The target is oncomodulin.

Target sequence: MSITDILSADDIAAALQECQDPDTFEPQKFFQTSGLSKMSASQLKDIFQFIDNDQSGYLDEDELKYFLQRFQSDARELTESETKSLMDAADNDGDGKIGADEFQEMVHS

Starting nanobody, numbered sequentially along the chain: EVQLVESGGGLVQPGRSLTLSCAASGFTPRRDIMGWYRQAPGKQRELVAAILGTLTKYADSVKGRFTISRDNAKNSIYLQMNSLRPEDTALYYCAALQVRPRGRDDYWGQGTQVTVSS

In silico complex, binder last:
């Protein structure tokens, strides 16, 4: 079973293919191709809770490097540069953490 | 240990209803994906319904007849099956996907038999 039991398997595969090479991940492109950008704020918060596997209420850089693996278990890790870029794009208050509200705002930005 | 235990299967007449239950132990499933799969004799296992928070997805063959729900206080999911047909006859499995810091774990119940026959 996979998150594609909830999301579109074709859209997820396309999004992962677009960024399969290191340093080719672009957050906004991924959100659009995967179909996440079309989801409601409430639905995105449900996705966020799935991604936040330690139940801390936030994502940090250690969790972000596994971001793609949440959508496909054999996906690559993000590079350090990609992880920092994703954190910088989403971390509006500069605390090194992404909350549910910041996640949904980033996806819809 | 993580365990999923299904119940509620049985023999029923076409057009009747059943409710399947799946109790989870050994983890808190509120943020994990859970779902129901079924396998008829000689067929591949197929998704029936899945739930993540408020997100749900159904197989086309059961839309409008089956409803998945979750009770986080009881660590359980349910499948309300209405207007049952002979082609719904199968072994029904509860499944859960738990995400780890690296990778993921799949958990499966042993299954509960649903037989729809006159």
């Amino acid at each position: 079973m996979s998150i594609t039991d909830i999301l579109s398997a074709d859209d997820i595969a396309a999004a992962l293919q677009e960024c399969q090479d290191p340093d080719t991940f672009e957050p906004q492109k991924f959100f659009q191709t995967s179909g996440l950008s079309k989801m409601s704020a409430s639905q995105l918060k449900d996705i966020f809770q799935f991604i936040d596997n330690d139940q801390s209420g936030y994502l940090d850089e250690d969790e972000l490097k596994y971001f793609l693996q949440r959508f496909q278990s054999d996906a690559r890790e993000l590079t350090e540069s990609e992880t920092k870029s994703l954190m910088d794009a989403a971390d509006n208050d500069g605390d090194g953490k992404i909350g549910a509200d910041e996640f949904q705002e980033m996806v819809h930005s | 240990e993580v365990q999923l235990v299904e119940s509620g299967g049985g023999l029923v007449q076409p057009g009747r209803s059943l409710t399947l239950s799946c109790a989870a132990s050994g983890f808190t499933p509120r943020r994990d994906i859970m779902g129901w799969y079924r396998q008829a004799p000689g067929k591949q296992r197929e998704l029936v319904a899945a739930i993540l928070g408020t997100l749900t997805k159904y197989a086309d063959s059961v839309k409008g007849r089956f409803t998945i729900s979750r009770d986080n206080a009881k660590n359980s999911i349910y499948l309300q099956m209405n207007s049952l047909r002979p082609e719904d006859t199968a072994l029904y499995y509860c499944a859960a996907l738990q995400v780890r810091p690296r990778g993921r774990d799949d958990y499966w119940g042993q299954g509960t038999q649903v037989t729809v026959s006159s």

All structures and outcomes described here are computed predictions, plausible but untested by experiment.

The first variant, R31K in CDR1, leaves predicted binding unchanged from the starting design, which remains the baseline. Arg31 lies against the target's Gln49 and Gln55. Lysine keeps Gln49, gives up Gln55 and forms a salt bridge with target Asp46, apparently an even trade.

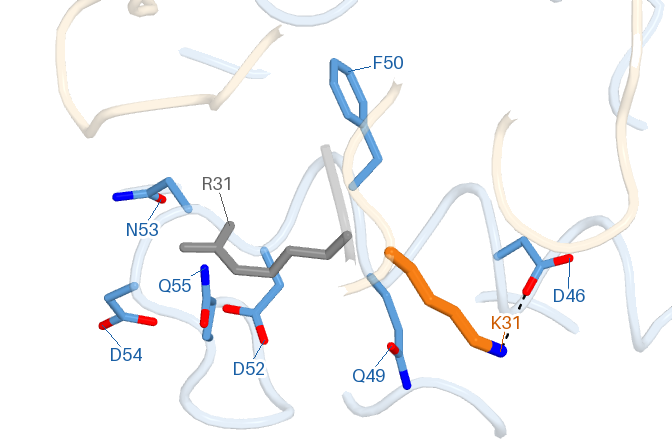
R31K beside target Asp46, Gln49 and Gln55, with the old side chain in gray, the new one in orange and target residues in blue. In every panel, a dashed line is a polar contact in that particular model; a bond that most other predictions lack is treated as absent in the text.

G35F, also in CDR1, makes no appreciable difference to predicted affinity and is not kept. Glycine scarcely reaches the target's Met1, whereas phenylalanine rests against both Met1 and Asp5. The binder's Ala95, Asp106 and Trp108 also gain contact with Met1, but its Ile33, Ala50 and Lys57 lose interactions with the target's N-terminal segment, which may cancel the benefit.

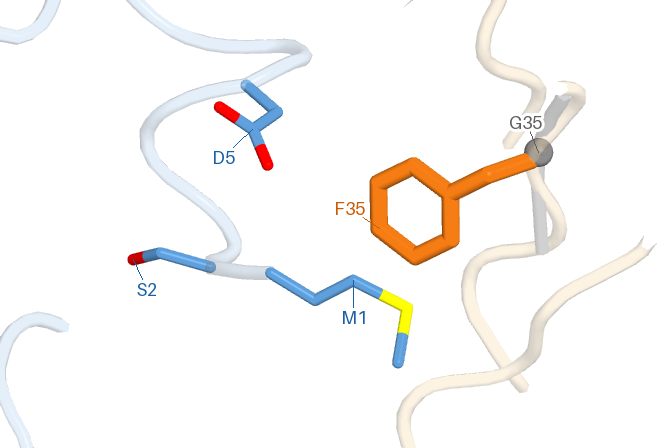
G35F with target Met1, Ser2 and Asp5.

With G35M/D106L, predicted binding is reduced. In the baseline, the binder's Gly35 and Asp106 both sit at the edge of contact with target Met1. The variant cannot be placed reliably on the target, so there are no new contacts to explain the loss, and neither mutation can be blamed alone.

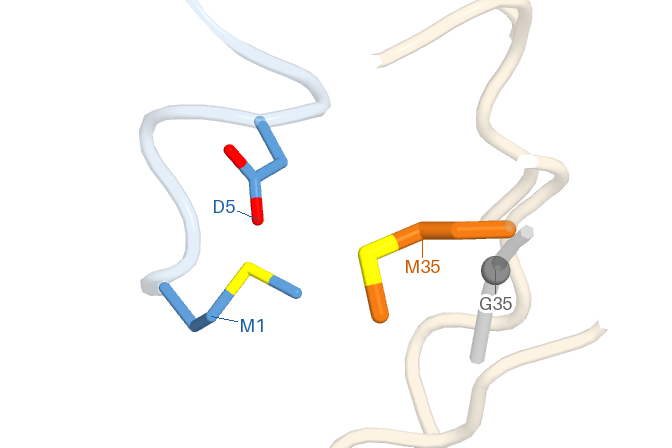
G35M with target Met1 and Asp5.

L97I in CDR3 is predicted to diminish binding. Leu97 nestles against the target's Met1, Ser2 and Phe50. Isoleucine is just as hydrophobic but branches closer to the backbone, which may spoil that fit. The bound arrangement is too uncertain to confirm this.

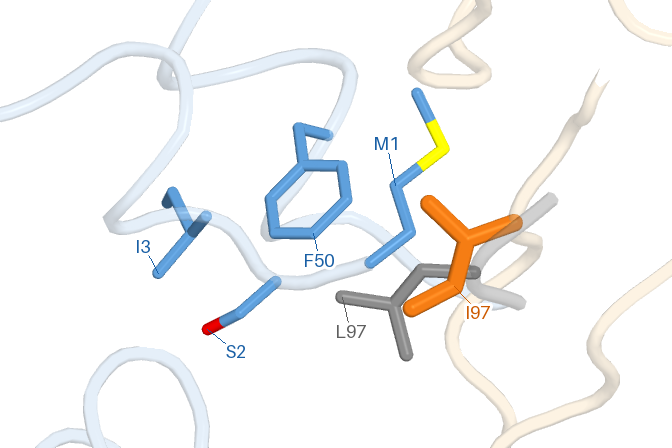
L97I among target Met1, Ser2, Ile3 and Phe50.

Predicted affinity holds steady with V99Y, further along CDR3. Like valine, tyrosine contacts the target's Phe50 and Asn53, and it also reaches Arg70 and hydrogen-bonds to its backbone. The added contacts bring no evident advantage, and the baseline keeps valine.

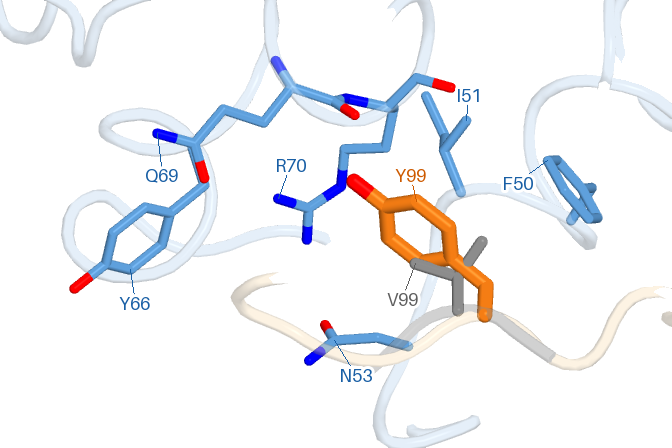
V99Y near target Phe50, Asn53 and Arg70.

M34D in CDR1 leaves predicted binding about the same and is not adopted. Both side chains are marginal to the target's Met1, which may be why so different a residue is tolerated. The binder's Leu97 loses contact with target Phe50, without an apparent penalty.

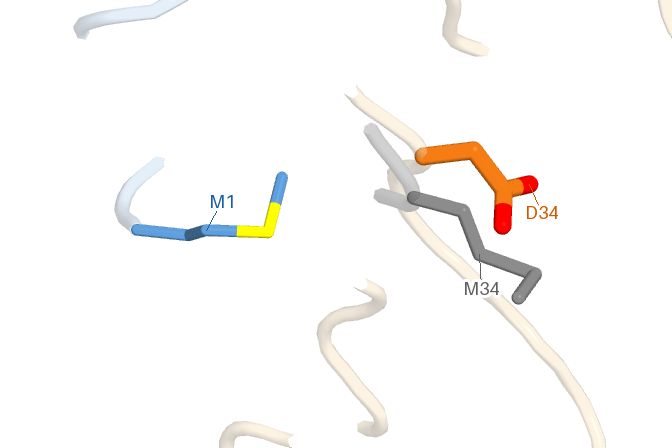
M34D and target Met1.

Predicted affinity increases with P101Y in CDR3. Proline sits against the target's Asn53, while tyrosine lies against Tyr66 instead, and the backbone hydrogen bond to target Arg70 is preserved. The aromatic ring of Tyr66 probably offers a better packing surface than the small, polar asparagine. This variant becomes the baseline.

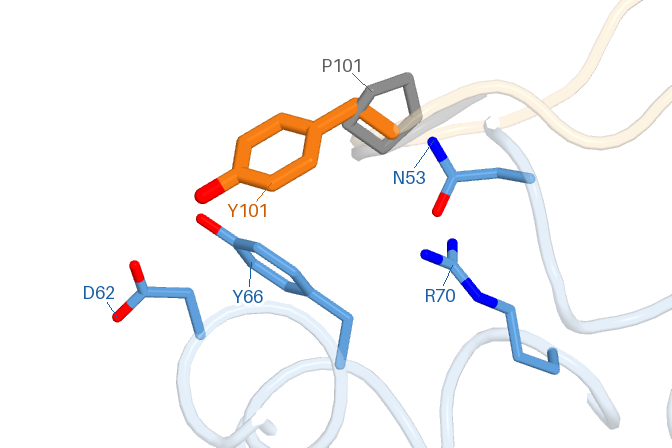
P101Y with target Asn53, Asp62, Tyr66 and Arg70.

L52I in CDR2 sharply reduces predicted binding. In the baseline, Leu52 fits against a hydrophobic patch formed by the target's Ile6, Ile47 and Phe50. No dependable complex emerges for the isoleucine variant, so the cause is uncertain, but the patch seems to require leucine's shape as well as its nonpolar character.

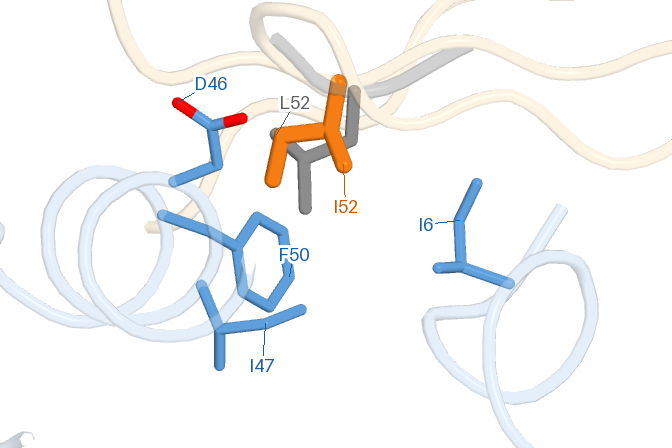
L52I beside target Ile6, Asp46, Ile47 and Phe50.

For the neighboring mutation I51F, predicted affinity decreases. Neither side chain does more than graze the target's Ile6, so the effect is probably indirect, with the bulkier ring shifting CDR2. Consistent with that, the binder's Lys57 loses its hydrogen bond to the backbone of target Thr4 and its contact with Asp5. Binder Arg31 also exchanges contact with target Gln55 for a hydrogen bond to Gln49.

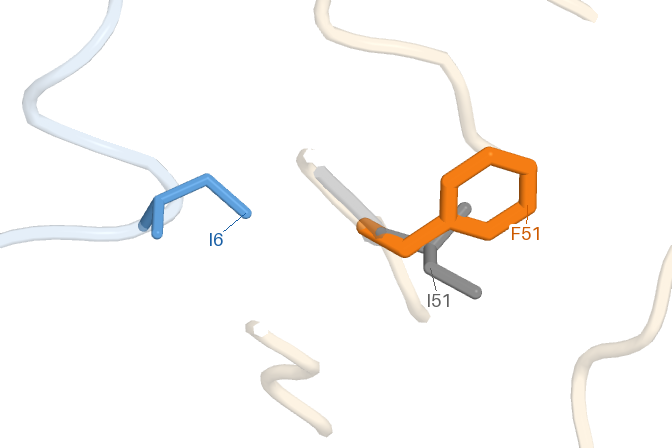
I51F and target Ile6.

L55V, also in CDR2, is predicted to diminish binding. Leu55 spans the target's Ile6, Met39, Gln43 and Ile47, and the shorter valine no longer reaches Ile47, likely leaving this largely hydrophobic site underfilled. CDR3 also loses contacts with target Tyr66 and Arg70, which may contribute.

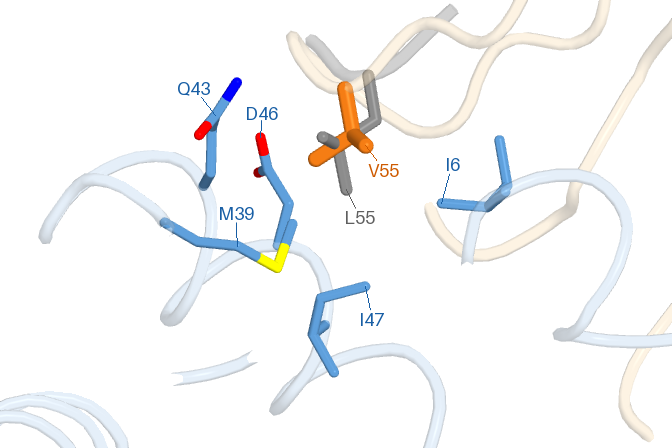
L55V among target Ile6, Met39, Gln43 and Ile47.

L55I/Y101M is predicted to boost binding greatly, and both mutations enter the baseline. Unlike valine, Ile55 retains all of leucine's partners, including target Ile47, and the nearby binder Leu52 gains contact with target Asp46. Met101 keeps the packing against target Tyr66 and the backbone hydrogen bond to Arg70, while also reaching Glu63. A closer fit in either loop could account for the gain, since neither mutation is tested alone.

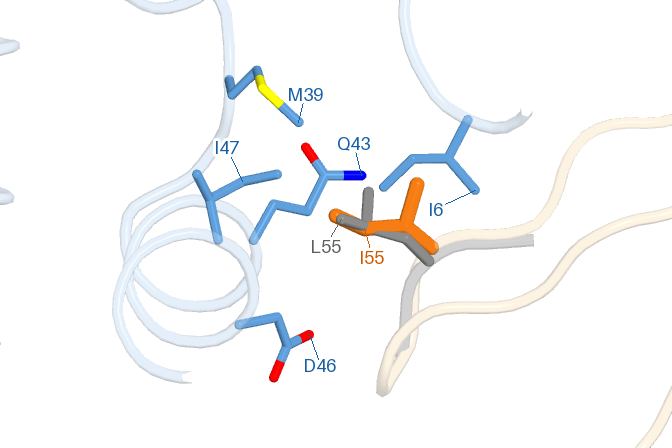
L55I among target Ile6, Met39, Gln43, Asp46 and Ile47.

Predicted affinity decreases steeply with G53K/T54N in CDR2. In the baseline, Thr54 hydrogen-bonds to the target's Asp46 through both backbone and side chain, while Gly53 hardly meets it. Lys53 now contacts Asp46 and hydrogen-bonds to target Gln49, but Asn54 is almost out of reach of Asp46, and binder Ile55 loses target Met39. The missing threonine bonds are a likely cause, though the two mutations cannot be separated.

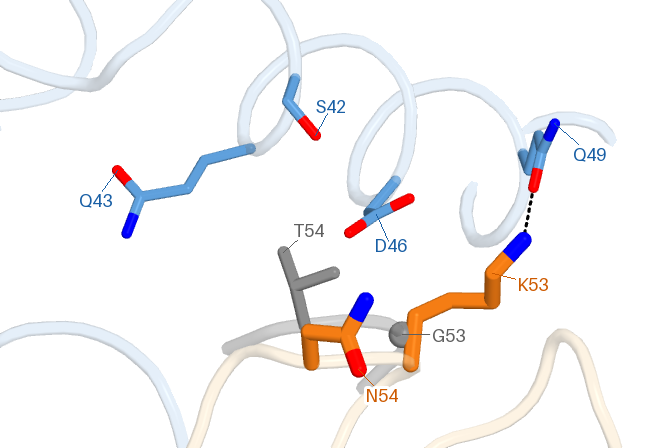
G53K/T54N with target Ser42, Gln43, Asp46 and Gln49.

V99Y, made this time on the baseline carrying Ile55 and Met101, greatly reduces predicted binding. Tyrosine keeps valine's contacts with the target's Phe50 and Arg70 and again hydrogen-bonds to the Arg70 backbone, while binder Trp108 loses target Met1. These changes do not readily explain so large a drop. A mutation tolerated in one background can evidently be costly in another.

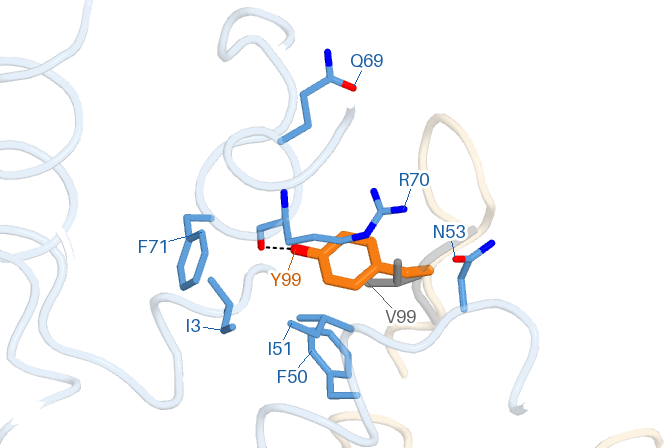
V99Y near target Phe50, Asn53, Arg70 and Phe71.

With D106E in CDR3, predicted binding is improved, and the mutation joins the baseline. Aspartate only brushes the target's Met1, whereas glutamate lies against it and hydrogen-bonds to its backbone. The extra methylene appears to give the same negative charge enough reach to engage the N-terminus. The binder's framework Tyr37 also gains packing against target Asp5.

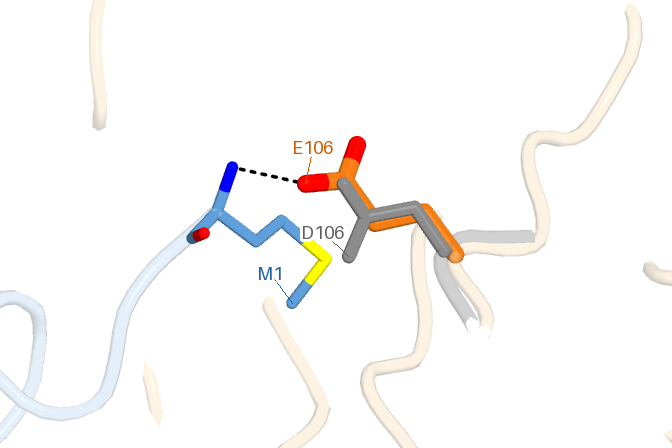
D106E and target Met1.

I33F in CDR1 lowers predicted affinity. Ile33 contacts the target's Ile3, Ile6 and Phe50, and phenylalanine adds Met1 and Ser2 to these. However, binder Leu52 loses target Asp46 and Ile47, and binder Ala50 shifts from target Asp5 to Ile6. The larger ring seems to win its contacts at the expense of CDR2.

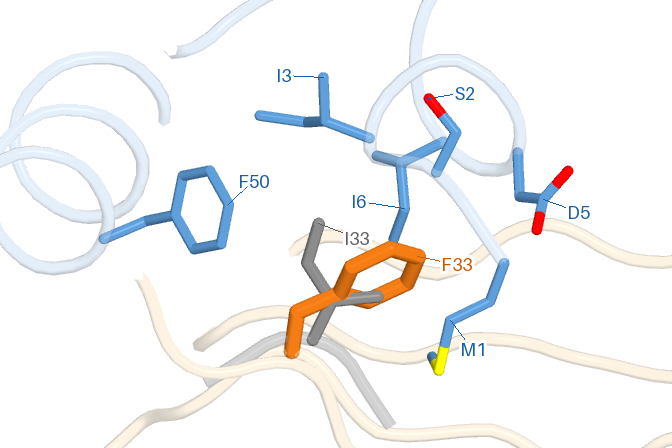
I33F among target Met1, Ser2, Ile3, Ile6 and Phe50.

L52H is predicted to diminish binding severely. Histidine retains leucine's contacts with the target's Ile6, Asp46 and Phe50 and adds a hydrogen bond to the Asp46 backbone, but it loses Ile47. The binder's Arg31, Tyr37 and Arg104 also give up interactions. A new hydrogen bond probably cannot repay the cost of putting a polar ring into this hydrophobic patch.

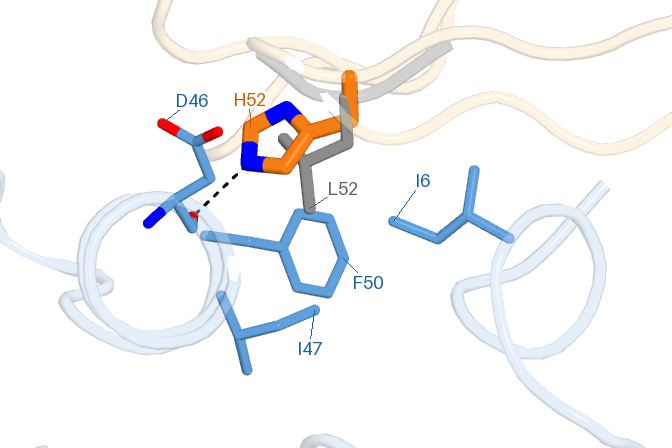
L52H beside target Ile6, Asp46, Ile47 and Phe50.

G53N/V99E brings a large decrease in predicted affinity. Asn53 hydrogen-bonds to the target's Asp46, which glycine scarcely reached, and Glu99 forms a salt bridge with target Arg70 while losing valine's contact with target Asn53. Meanwhile, binder Thr54 loses its hydrogen bonds to Asp46, and binder Arg104 switches from the backbone of target Met1 to that of Gln69. As in G53K/T54N, a side chain at position 53 may displace its neighbor, though placing a charge beside target Phe50 could also be responsible.

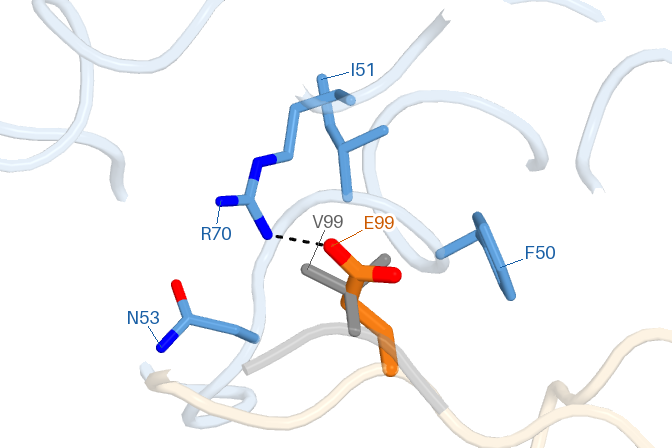
V99E with target Phe50, Ile51, Asn53 and Arg70.

The best design overall carries L55I/P101M/D106E relative to the start. Its predicted binding is greatly improved, and its interface is modelled with confidence.

Final sequence: EVQLVESGGGLVQPGRSLTLSCAASGFTPRRDIMGWYRQAPGKQRELVAAILGTITKYADSVKGRFTISRDNAKNSIYLQMNSLRPEDTALYYCAALQVRMRGRDEYWGQGTQVTVSS

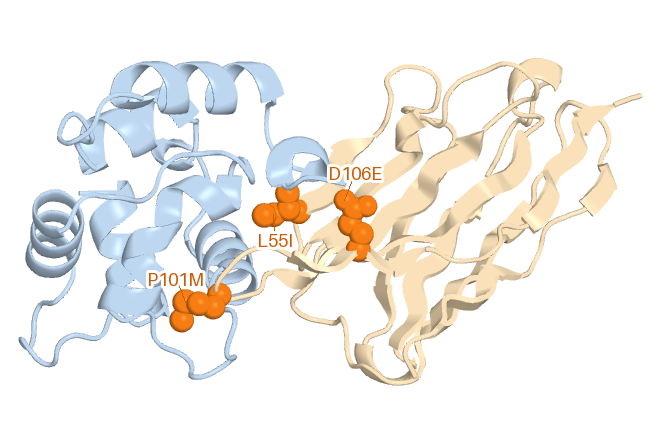
The final complex, with oncomodulin in pale blue, the nanobody in pale orange and the side chains of L55I/P101M/D106E as orange spheres.

The predictions favor a binder that covers oncomodulin's hydrophobic surface around Ile6, Ile47 and Phe50 with closely fitting aliphatic side chains: Ile33, Leu52, Leu97, Val99 and a residue at 55 long enough to reach target Ile47. Around this core, they favor Gly53 and Thr54 for hydrogen bonding to target Asp46, and glutamate at 106 to engage target Met1. Binder position 101 does best with a large side chain against target Tyr66 and its backbone bonded to Arg70, and Met101 with Ile55 is the best combination tried. The binder's Tyr37 and Lys57 also hold the target's N-terminal segment, although neither is varied.

The changes to avoid, by these predictions, are isoleucine at binder positions 52 and 97, histidine at 52, valine at 55 and aromatic rings at 33, 51 and 99. Replacing Gly53 is also suspect, though it is only tested alongside other mutations. Extra contacts, hydrogen bonds and salt bridges tend not to raise predicted affinity when they disturb the existing fit of CDR2.